Side-chain changes in a minibinder against an OmpA-like protein

The starting design was a 63-residue minibinder that laid two helices and a short tail against an OmpA-like domain-containing protein from Betaproteobacteria.

Target sequence: MLAAAPFRPHSTTWRAALRRTALAGCMAALPLAALAADPPVDLGEKVPEAQAINEGLFPEDACKELEQAGYKCMGFKPAVRFSLPTATFKLGSAELPDLLRAQLDRFAEVLRGKRGSGRVVRIEGHADATGSEDVNLPLSQKRAEAVKEYLVKNGADPGMLQAVGMGSKALKVTKDPAAAENRRVEIGRQQAP

Starting design: SEEEEKERKEMIKFLRDLQKLVRKKLKEMSESGSSDEKEIEELLEMDIFIQRQLERYLFPNSQ

Computed backbone of the complex, before any changes:
Amino acid sequence: MLAAAPFRPHSTTWRAALRRTALAGCMAALPLAALAADPPVDLGEKVPEAQAINEGLFPEDACKELEQAGYKCMGFKPAVRFSLPTATFKLGSAELPDLLRAQLDRFAEVLRGKRGSGRVVRIEGHADATGSEDVNLPLSQKRAEAVKEYLVKNGADPGMLQAVGMGSKALKVTKDPAAAENRRVEIGRQQAP
Amino acid sequence: SEEEEKERKEMIKFLRDLQKLVRKKLKEMSESGSSDEKEIEELLEMDIFIQRQLERYLFPNSQ
């Protein structure tokens, strides 16, 4: 005879106002891609704030403050993958360009705060489909390793970083295999099986 | 555009400041042993909503 009443959030005018504001801004029909994995966030030439990287790579950490206060945290989303363009690498080189180093300084700032957490961040090097995989795979690996080495030099825990060269196996722009957008480093959380 | 990016950054700052205020209140209620479950539930729902809006502005490619 136990009727478990469902938890009912208390209705307030501010909740109605916030929902109406959000709905008013979203009038277009949404595409039917809701089941697809979210695409990587392309940083382009932007150097993001460390806080944005932290919120993207470690969204579960936003819950720590609430959980330490004794509350359940119900609202975080899966970690984001970041795409960092590498078009400014010199031909055949793994030497990090200035823009990429500036972006990586912000990643290093975040990763310094996560030392010893047991979480793994995967660094993927990607090439476009110009040239052979015999060249693209080793070069993309060297570039991923250079990124890892830079992050470790700047205080990241080497046990938290996995550098993998992908060659041209996973193109971002499949319709144009030679597109510069395919030349990138992706940084994201290693997903558990 | 530069104007759209400025508005986006301002919205992100506003949302972060609002969430900080909500979380400060939740922390104060926890430390004082508050039993106002109604206010706690409202604040937690507000925190979830703010977090979702932050993620939309921070990571727009997820649209």
């Amino acid at each position: 005879m136990l009727a478990a009443a469902p938890f009912r959030p208390h209705s307030t005018t501010w909740r109605a106002a916030l929902r109406r504001t959000a709905l008013a801004g979203c009038m277009a029909a949404l595409p039917l891609a809701a089941l697809a994995a979210d695409p990587p966030v392309d940083l382009g030439e932007k150097v993001p704030e460390a806080q944005a990287i932290n919120e993207g790579l470690f969204p579960e950490d936003a819950c720590k403050e609430l959980e330490q206060a004794g509350y359940k945290c119900m609202g975080f989303k899966p970690a984001v993958r970041f795409s960092l363009p590498t078009a400014t690498f010199k031909l055949g080189s793994a030497e990090l360009p200035d823009l990429l180093r500036a972006q990586l300084d912000r990643f290093a700032e975040v990763l310094r705060g996560k030392r010893g957490s047991g979480r793994v961040v995967r660094i993927e090097g990607h090439a476009d489909a110009t040239g052979s995989e015999d060249v693209n795979l080793p070069l993309s690996q060297k570039r991923a390793e250079a990124v890892k080495e830079y992050l470790v030099k700047n205080g990241a825990d080497p046990g938290m970083l996995q550098a993998v060269g992908m060659g041209s196996k996973a193109l971002k722009v499949t319709k144009d295999p030679a597109a510069a957008e395919n030349r990138r480093v992706e940084i994201g959380r290693q997903q558990a099986p | 555009s530069e104007e759209e990016e400025k508005e986006r950054k301002e919205m992100i700052k506003f949302l972060r400041d609002l969430q900080k205020l909500v979380r400060k209140k939740l922390k104060e209620m926890s430390e004082s042993g508050s039993s106002d479950e109604k206010e706690i539930e409202e604040l937690l729902e507000m925190d979830i909503f703010i977090q979702r809006q932050l993620e939309r502005y921070l990571f727009p490619n997820s649209q």

The binder's first helix lay along target E65, L66 and Y71, its second crossed M74 and K77, and its tail rested near V41 and V80. All structures and outcomes here came from computation, and none from an assay. Each mutant was made by changing the best binder so far, the incumbent, and was compared with it.

The first mutant combined R23→V and N61→Q. R23 had formed a salt bridge with target E65, hydrogen-bonded to the A62 backbone and leaned on L66, while N61 had grazed the target's P39–D42 loop. The predicted outcome for binding was a large loss. No reliable pose emerged, but valine presumably lacked the reach and charge to replace arginine.

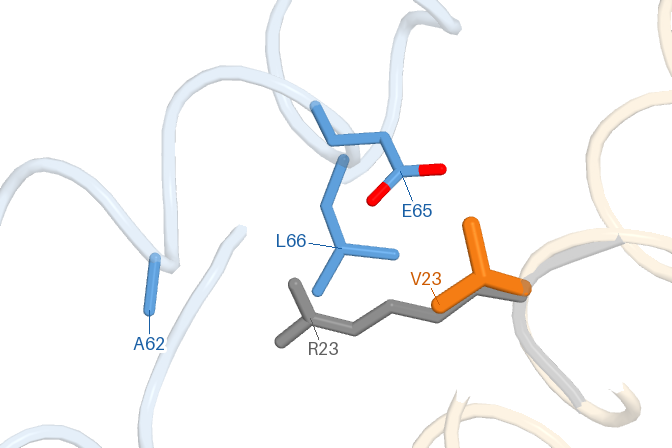
R23→V beside target A62, E65 and L66, with the old side chain gray, the new one orange and target residues blue. Only one of the repeated predictions is pictured each time, with dashes for its possible hydrogen bonds; the text counts only contacts that most of the models share.

Next came N61→Q alone, at the same glancing contact. Carrying it, the binder was expected to attach about as firmly. Q61 only brushed target D38, and although a shifted pose let binder E39 and E42 form salt bridges with target R15, these brought no evident benefit.

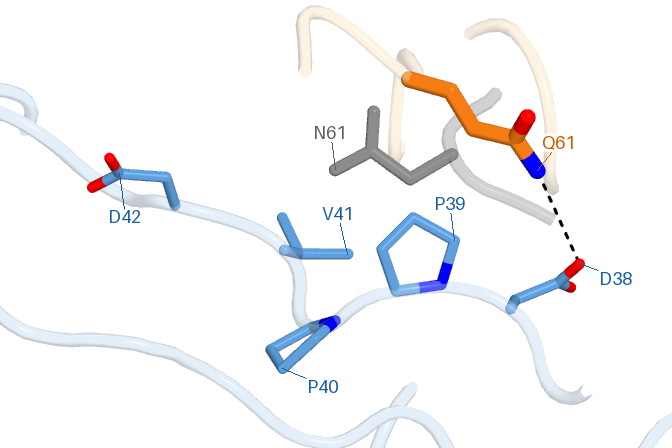
N61→Q beside target D38 through D42.

I48→A was then paired with N61→Q, shortening a side chain that had rested on target M74 and G75. The computed verdict was essentially no change. In a shifted pose, A48 skimmed M74 and Q61 met target D38, suggesting that isoleucine's bulk was dispensable here.

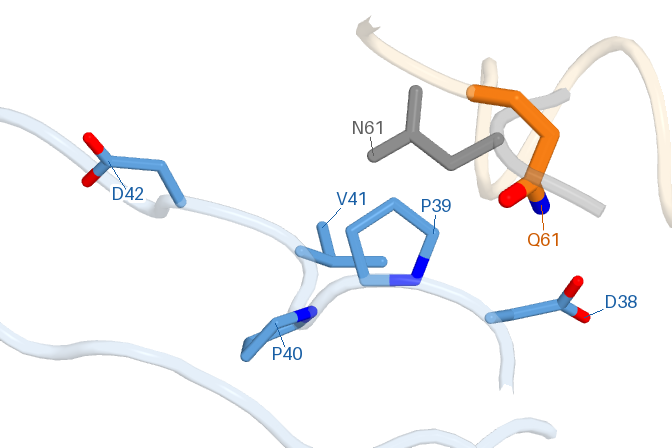
N61→Q with target D38, P39, P40, V41 and D42.

Another mutant joined N61→Q to S34→K, at a loop position without a steady target partner. It was modelled as neither appreciably stronger nor weaker. The pose moved, K34 found no lasting contact, and Q61 reached target V41 and the D42 backbone, apparently too little to matter.

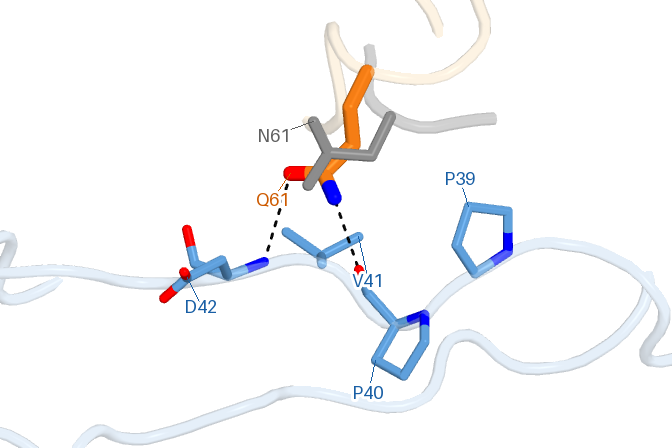
N61→Q near target P39 through D42.

R23→V returned with F49→E, again removing the arginine's links to target A62, E65 and L66. F49 had made no consistent contact. Against the incumbent, the predicted outcome was a heavy loss, with no dependable pose. The change shared with the first mutant made R23→V the likely cause, though it was never tested alone.

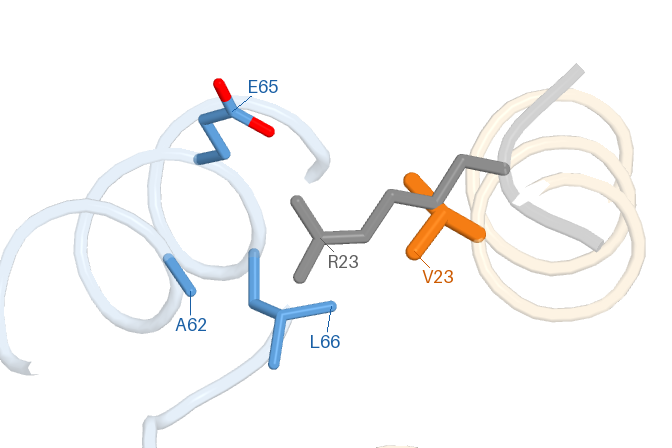
R23→V with target A62, E65 and L66.

R52→N, at a second-helix position lacking steady contacts, was combined with N61→Q. This binder was expected to hold with similar firmness. As the pose shifted, N52 and Q61 made only faint contacts, and a salt bridge from binder E42 to target R15 again appeared without evident reward.

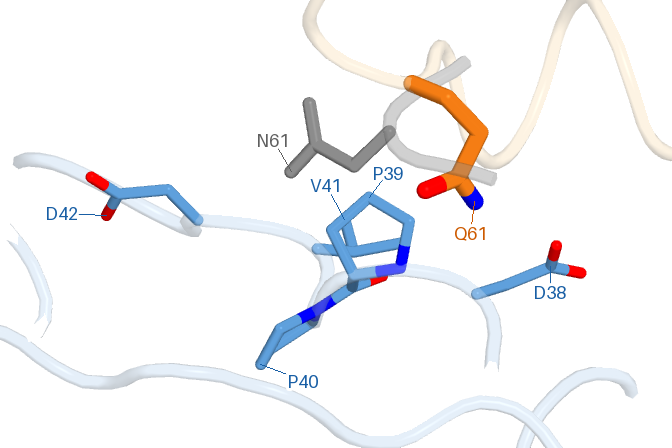
N61→Q alongside the target's D38–D42 loop.

S62→L and N61→Q then altered adjacent tail positions, where S62 had rested against target D38. The computed verdict was a large improvement, and both changes entered the incumbent. L62 spread across target D38, P39, V41 and V80, while Q61 lay against V41 and hydrogen-bonded to the D42 backbone. Since N61→Q alone had been neutral, leucine's cover of this largely nonpolar patch probably drove the gain, perhaps with glutamine's help.

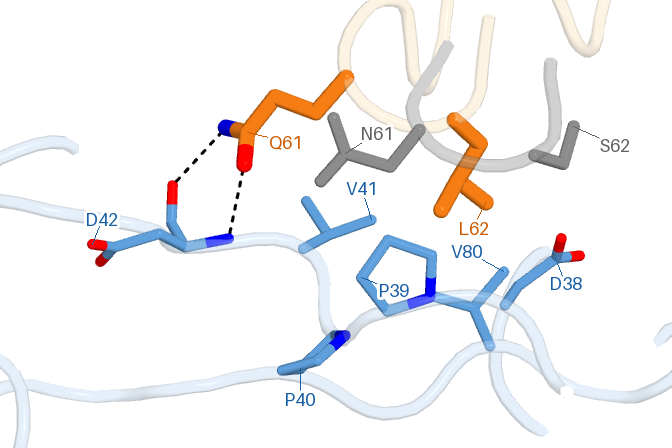
S62→L and N61→Q with target D38 through D42 and V80.

The E55→I mutant replaced a binder glutamate that had leaned on target K77. It was predicted to bind about as well as the new incumbent. I55 only grazed K77 and the target's own E55. Added contacts with target L18 and A52 may have offset binder L62's loss of target P39 and V80.

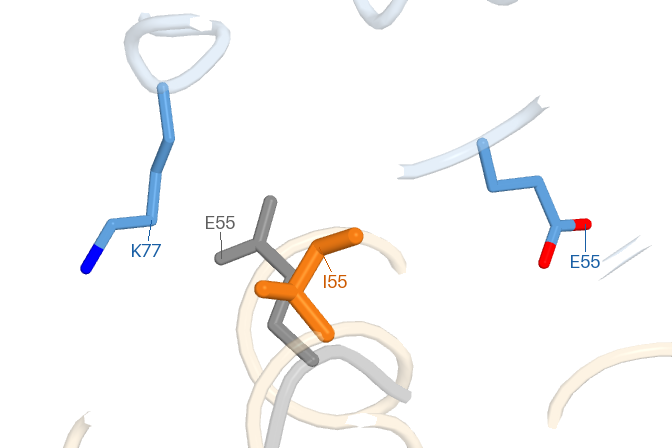
Binder E55→I beside target E55 and K77.

M46→A and Q61→T followed. M46 had touched target W14 and R15, and Q61 had held V41 and D42. The modelled outcome was a large loss. A46 merely brushed target L18, T61 had no steady partner, and the shifted pose drew binder L58 off target A52 and E55. Either shortened side chain could have been responsible.

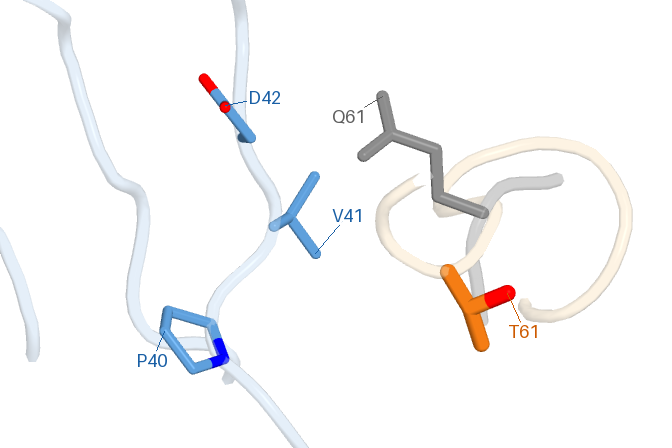
Q61→T near target P40, V41 and D42.

F59→M replaced the tail's ring nestled among target V41, G56, V80 and F82. With this single change, the binder was expected to attach far less firmly, and it could not be placed reliably. Flexible methionine probably could not match the broad, rigid surface that phenylalanine offered this nonpolar site.

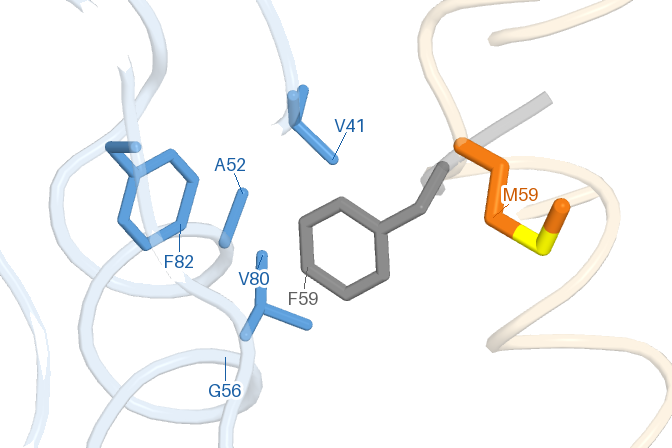
F59→M among target V41, A52, G56, V80 and F82.

M29→W and E55→D altered binder residues that had, respectively, grazed target Y71 and rested on K77. The predicted verdict was no real change. The larger W29 still hardly reached Y71 and D55 kept K77, so neither seemed to add much. The shifted pose cost binder S30 its hydrogen bond to target A69.

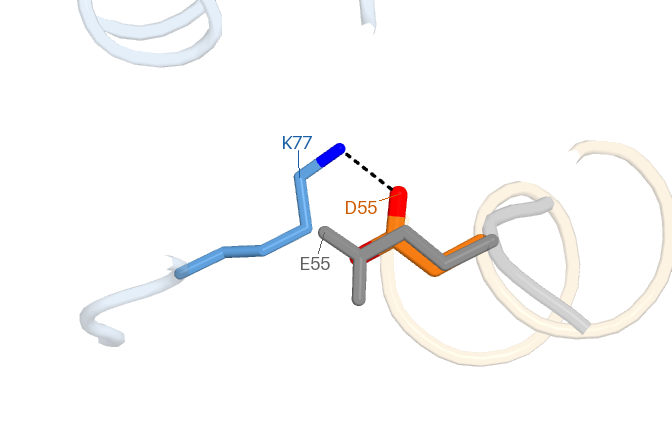
Binder E55→D beside target K77.

The D47→F mutant replaced a second-helix aspartate that had only skimmed target L66. It was modelled as much the stronger binder and became the incumbent. F47 settled against target A62, C63, L66 and C73, and in the adjusted pose binder L26 reached L66 while binder K27 formed a salt bridge with E65. An aromatic ring probably suited this nonpolar surface far better than a carboxylate, which is costly to strip of water.

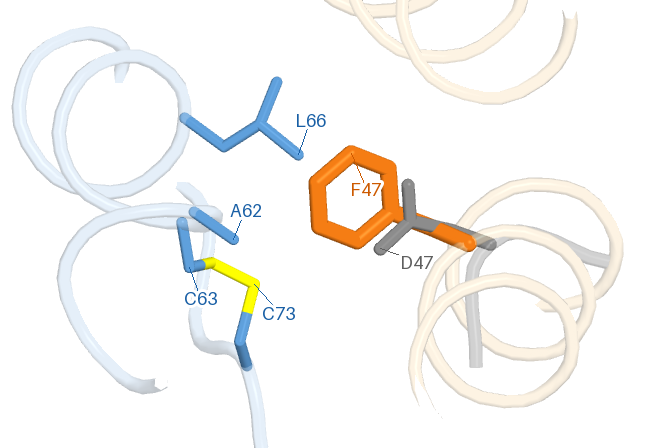
D47→F among target A62, C63, L66 and C73.

Q51→V came with L62→Y. Q51 had lightly touched target P59 and A62, and L62 now lay on P39 and V41. The predicted outcome was a steep loss. V51 met target F76, but Y62 kept only V41, and the shifted pose parted binder F47 from target C73. Tyrosine may have fitted poorly, or valine may have unsettled the helix.

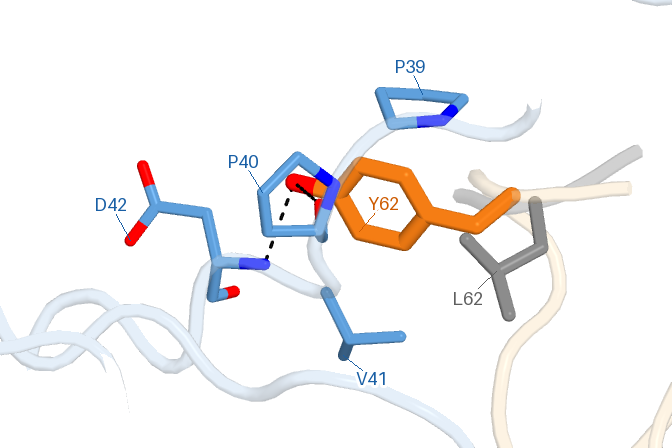
L62→Y beside target P39 through D42.

S30→I was paired with L62→F, again replacing the leucine on target P39 and V41. S30 had hydrogen-bonded to the target's A69 backbone and touched Y71. Carrying both, the binder was expected to hold far more weakly, and no trustworthy pose emerged. Losing the serine hydroxyl and crowding the tail with a ring were both plausible causes.

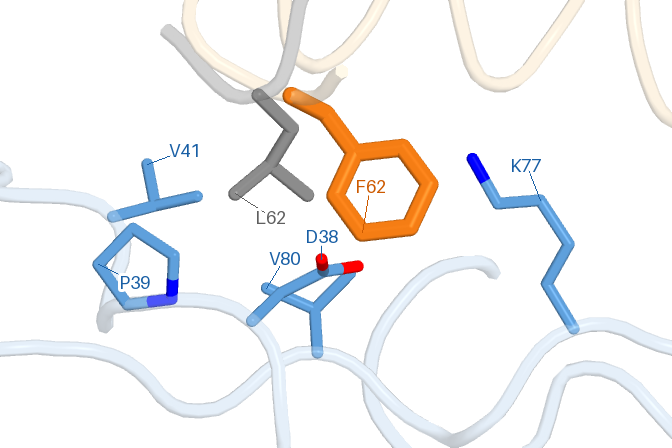
L62→F with target D38, P39, V41, K77 and V80.

L44→M was then combined with E55→I. Binder L44 had rested on target Y71, while binder E55 now only brushed P59 and K77. The computed verdict was improvement, and both changes were kept. M44 spanned target Y71 and C73, I55 lay against K77, and the shifted pose brought binder F47 onto target F76. Wider nonpolar packing likely helped. E55→I had been neutral earlier, but that was before D47→F, so neither change could take sole credit.

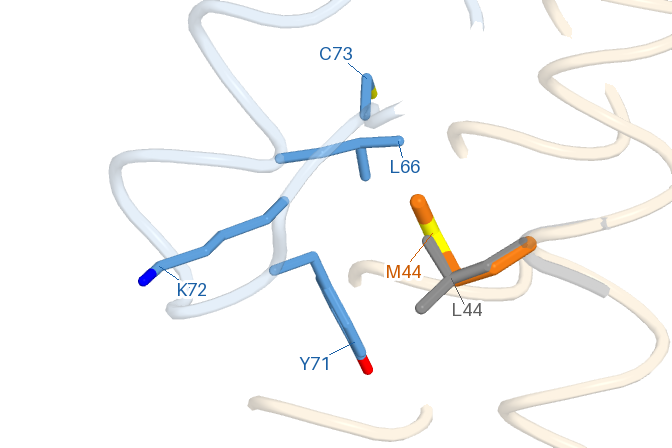
L44→M near target L66, Y71, K72 and C73.

Another mutant carried R52→D and L58→H. R52 had hydrogen-bonded to the target's G75 backbone while sitting against the similarly charged K77, and L58 had touched target A52 and E55. This was predicted to be the weaker binder, even though D52 formed a salt bridge with K77 and H58 a hydrogen bond with target E55. In the shifted pose, binder F47 left target C73 and F76, which may have outweighed the polar gains.

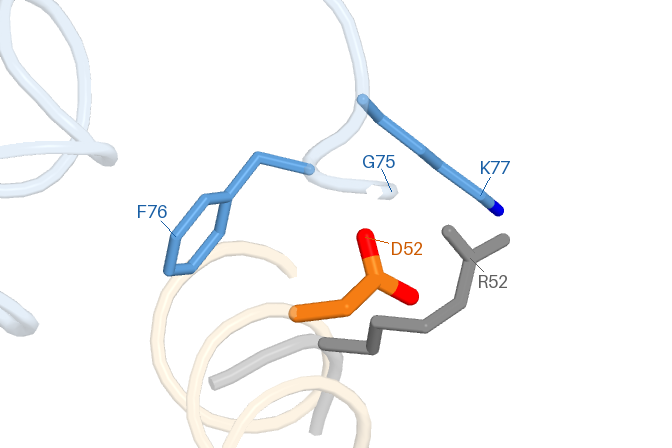
R52→D beside target G75, F76 and K77.

L26→N and F47→N were introduced together. L26 had lain against target L66 and Y71, and F47 against A62, L66, C73 and F76. The modelled outcome was a large loss, with no credible pose. Small polar amides were probably poor substitutes on this hydrophobic surface, though their separate effects were unknown.

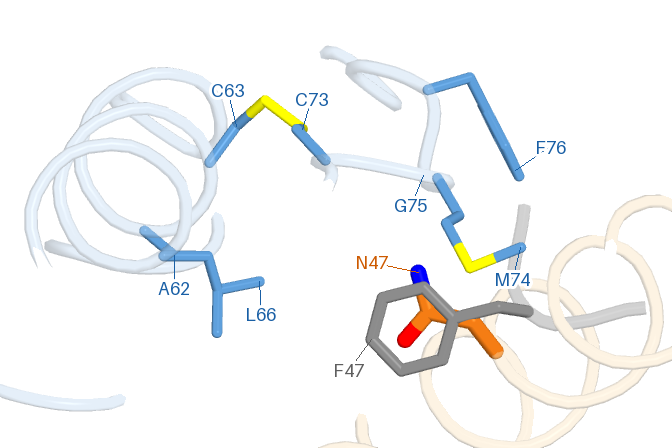
F47→N among target A62, C63, L66 and C73 through F76.

The best design overall therefore carried L44→M, D47→F, E55→I, N61→Q and S62→L. It had a confidently modelled interface and was predicted to bind far better than the start.

Final design: SEEEEKERKEMIKFLRDLQKLVRKKLKEMSESGSSDEKEIEELMEMFIFIQRQLIRYLFPQLQ

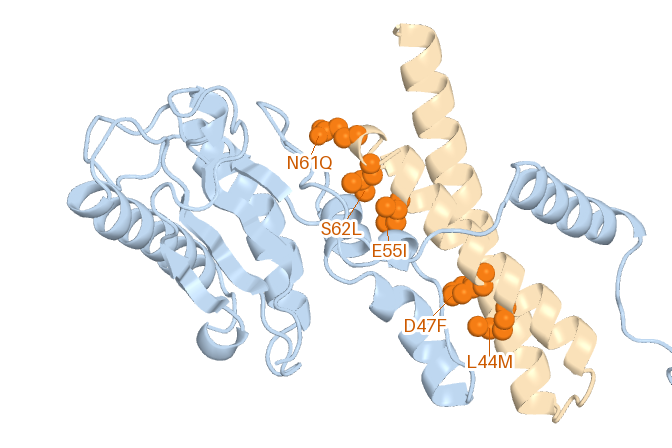
The final complex, with the target pale blue, the binder pale orange and side chains that differ from the start as orange spheres.

The predictions favored covering two largely nonpolar regions of this target. Around target L66, Y71, C73 and F76, they favored an aromatic ring at binder position 47, supported by hydrophobic side chains at 26 and 44, with arginine retained at 23 to reach the A62 backbone. Around target V41 and V80, they favored phenylalanine at binder position 59 and leucine at 62, accompanied by glutamine at 61 against the D42 backbone. Binder position 55 tolerated both acidic and nonpolar residues.

The clearest change to avoid was methionine at binder position 59. Paired changes also argued, less directly, against valine at 23, aromatic rings at 62, polar residues at 26 and 47, and shorter side chains at 46 and 61. New salt bridges did not reliably improve predicted binding, whereas every gain came with added hydrophobic packing.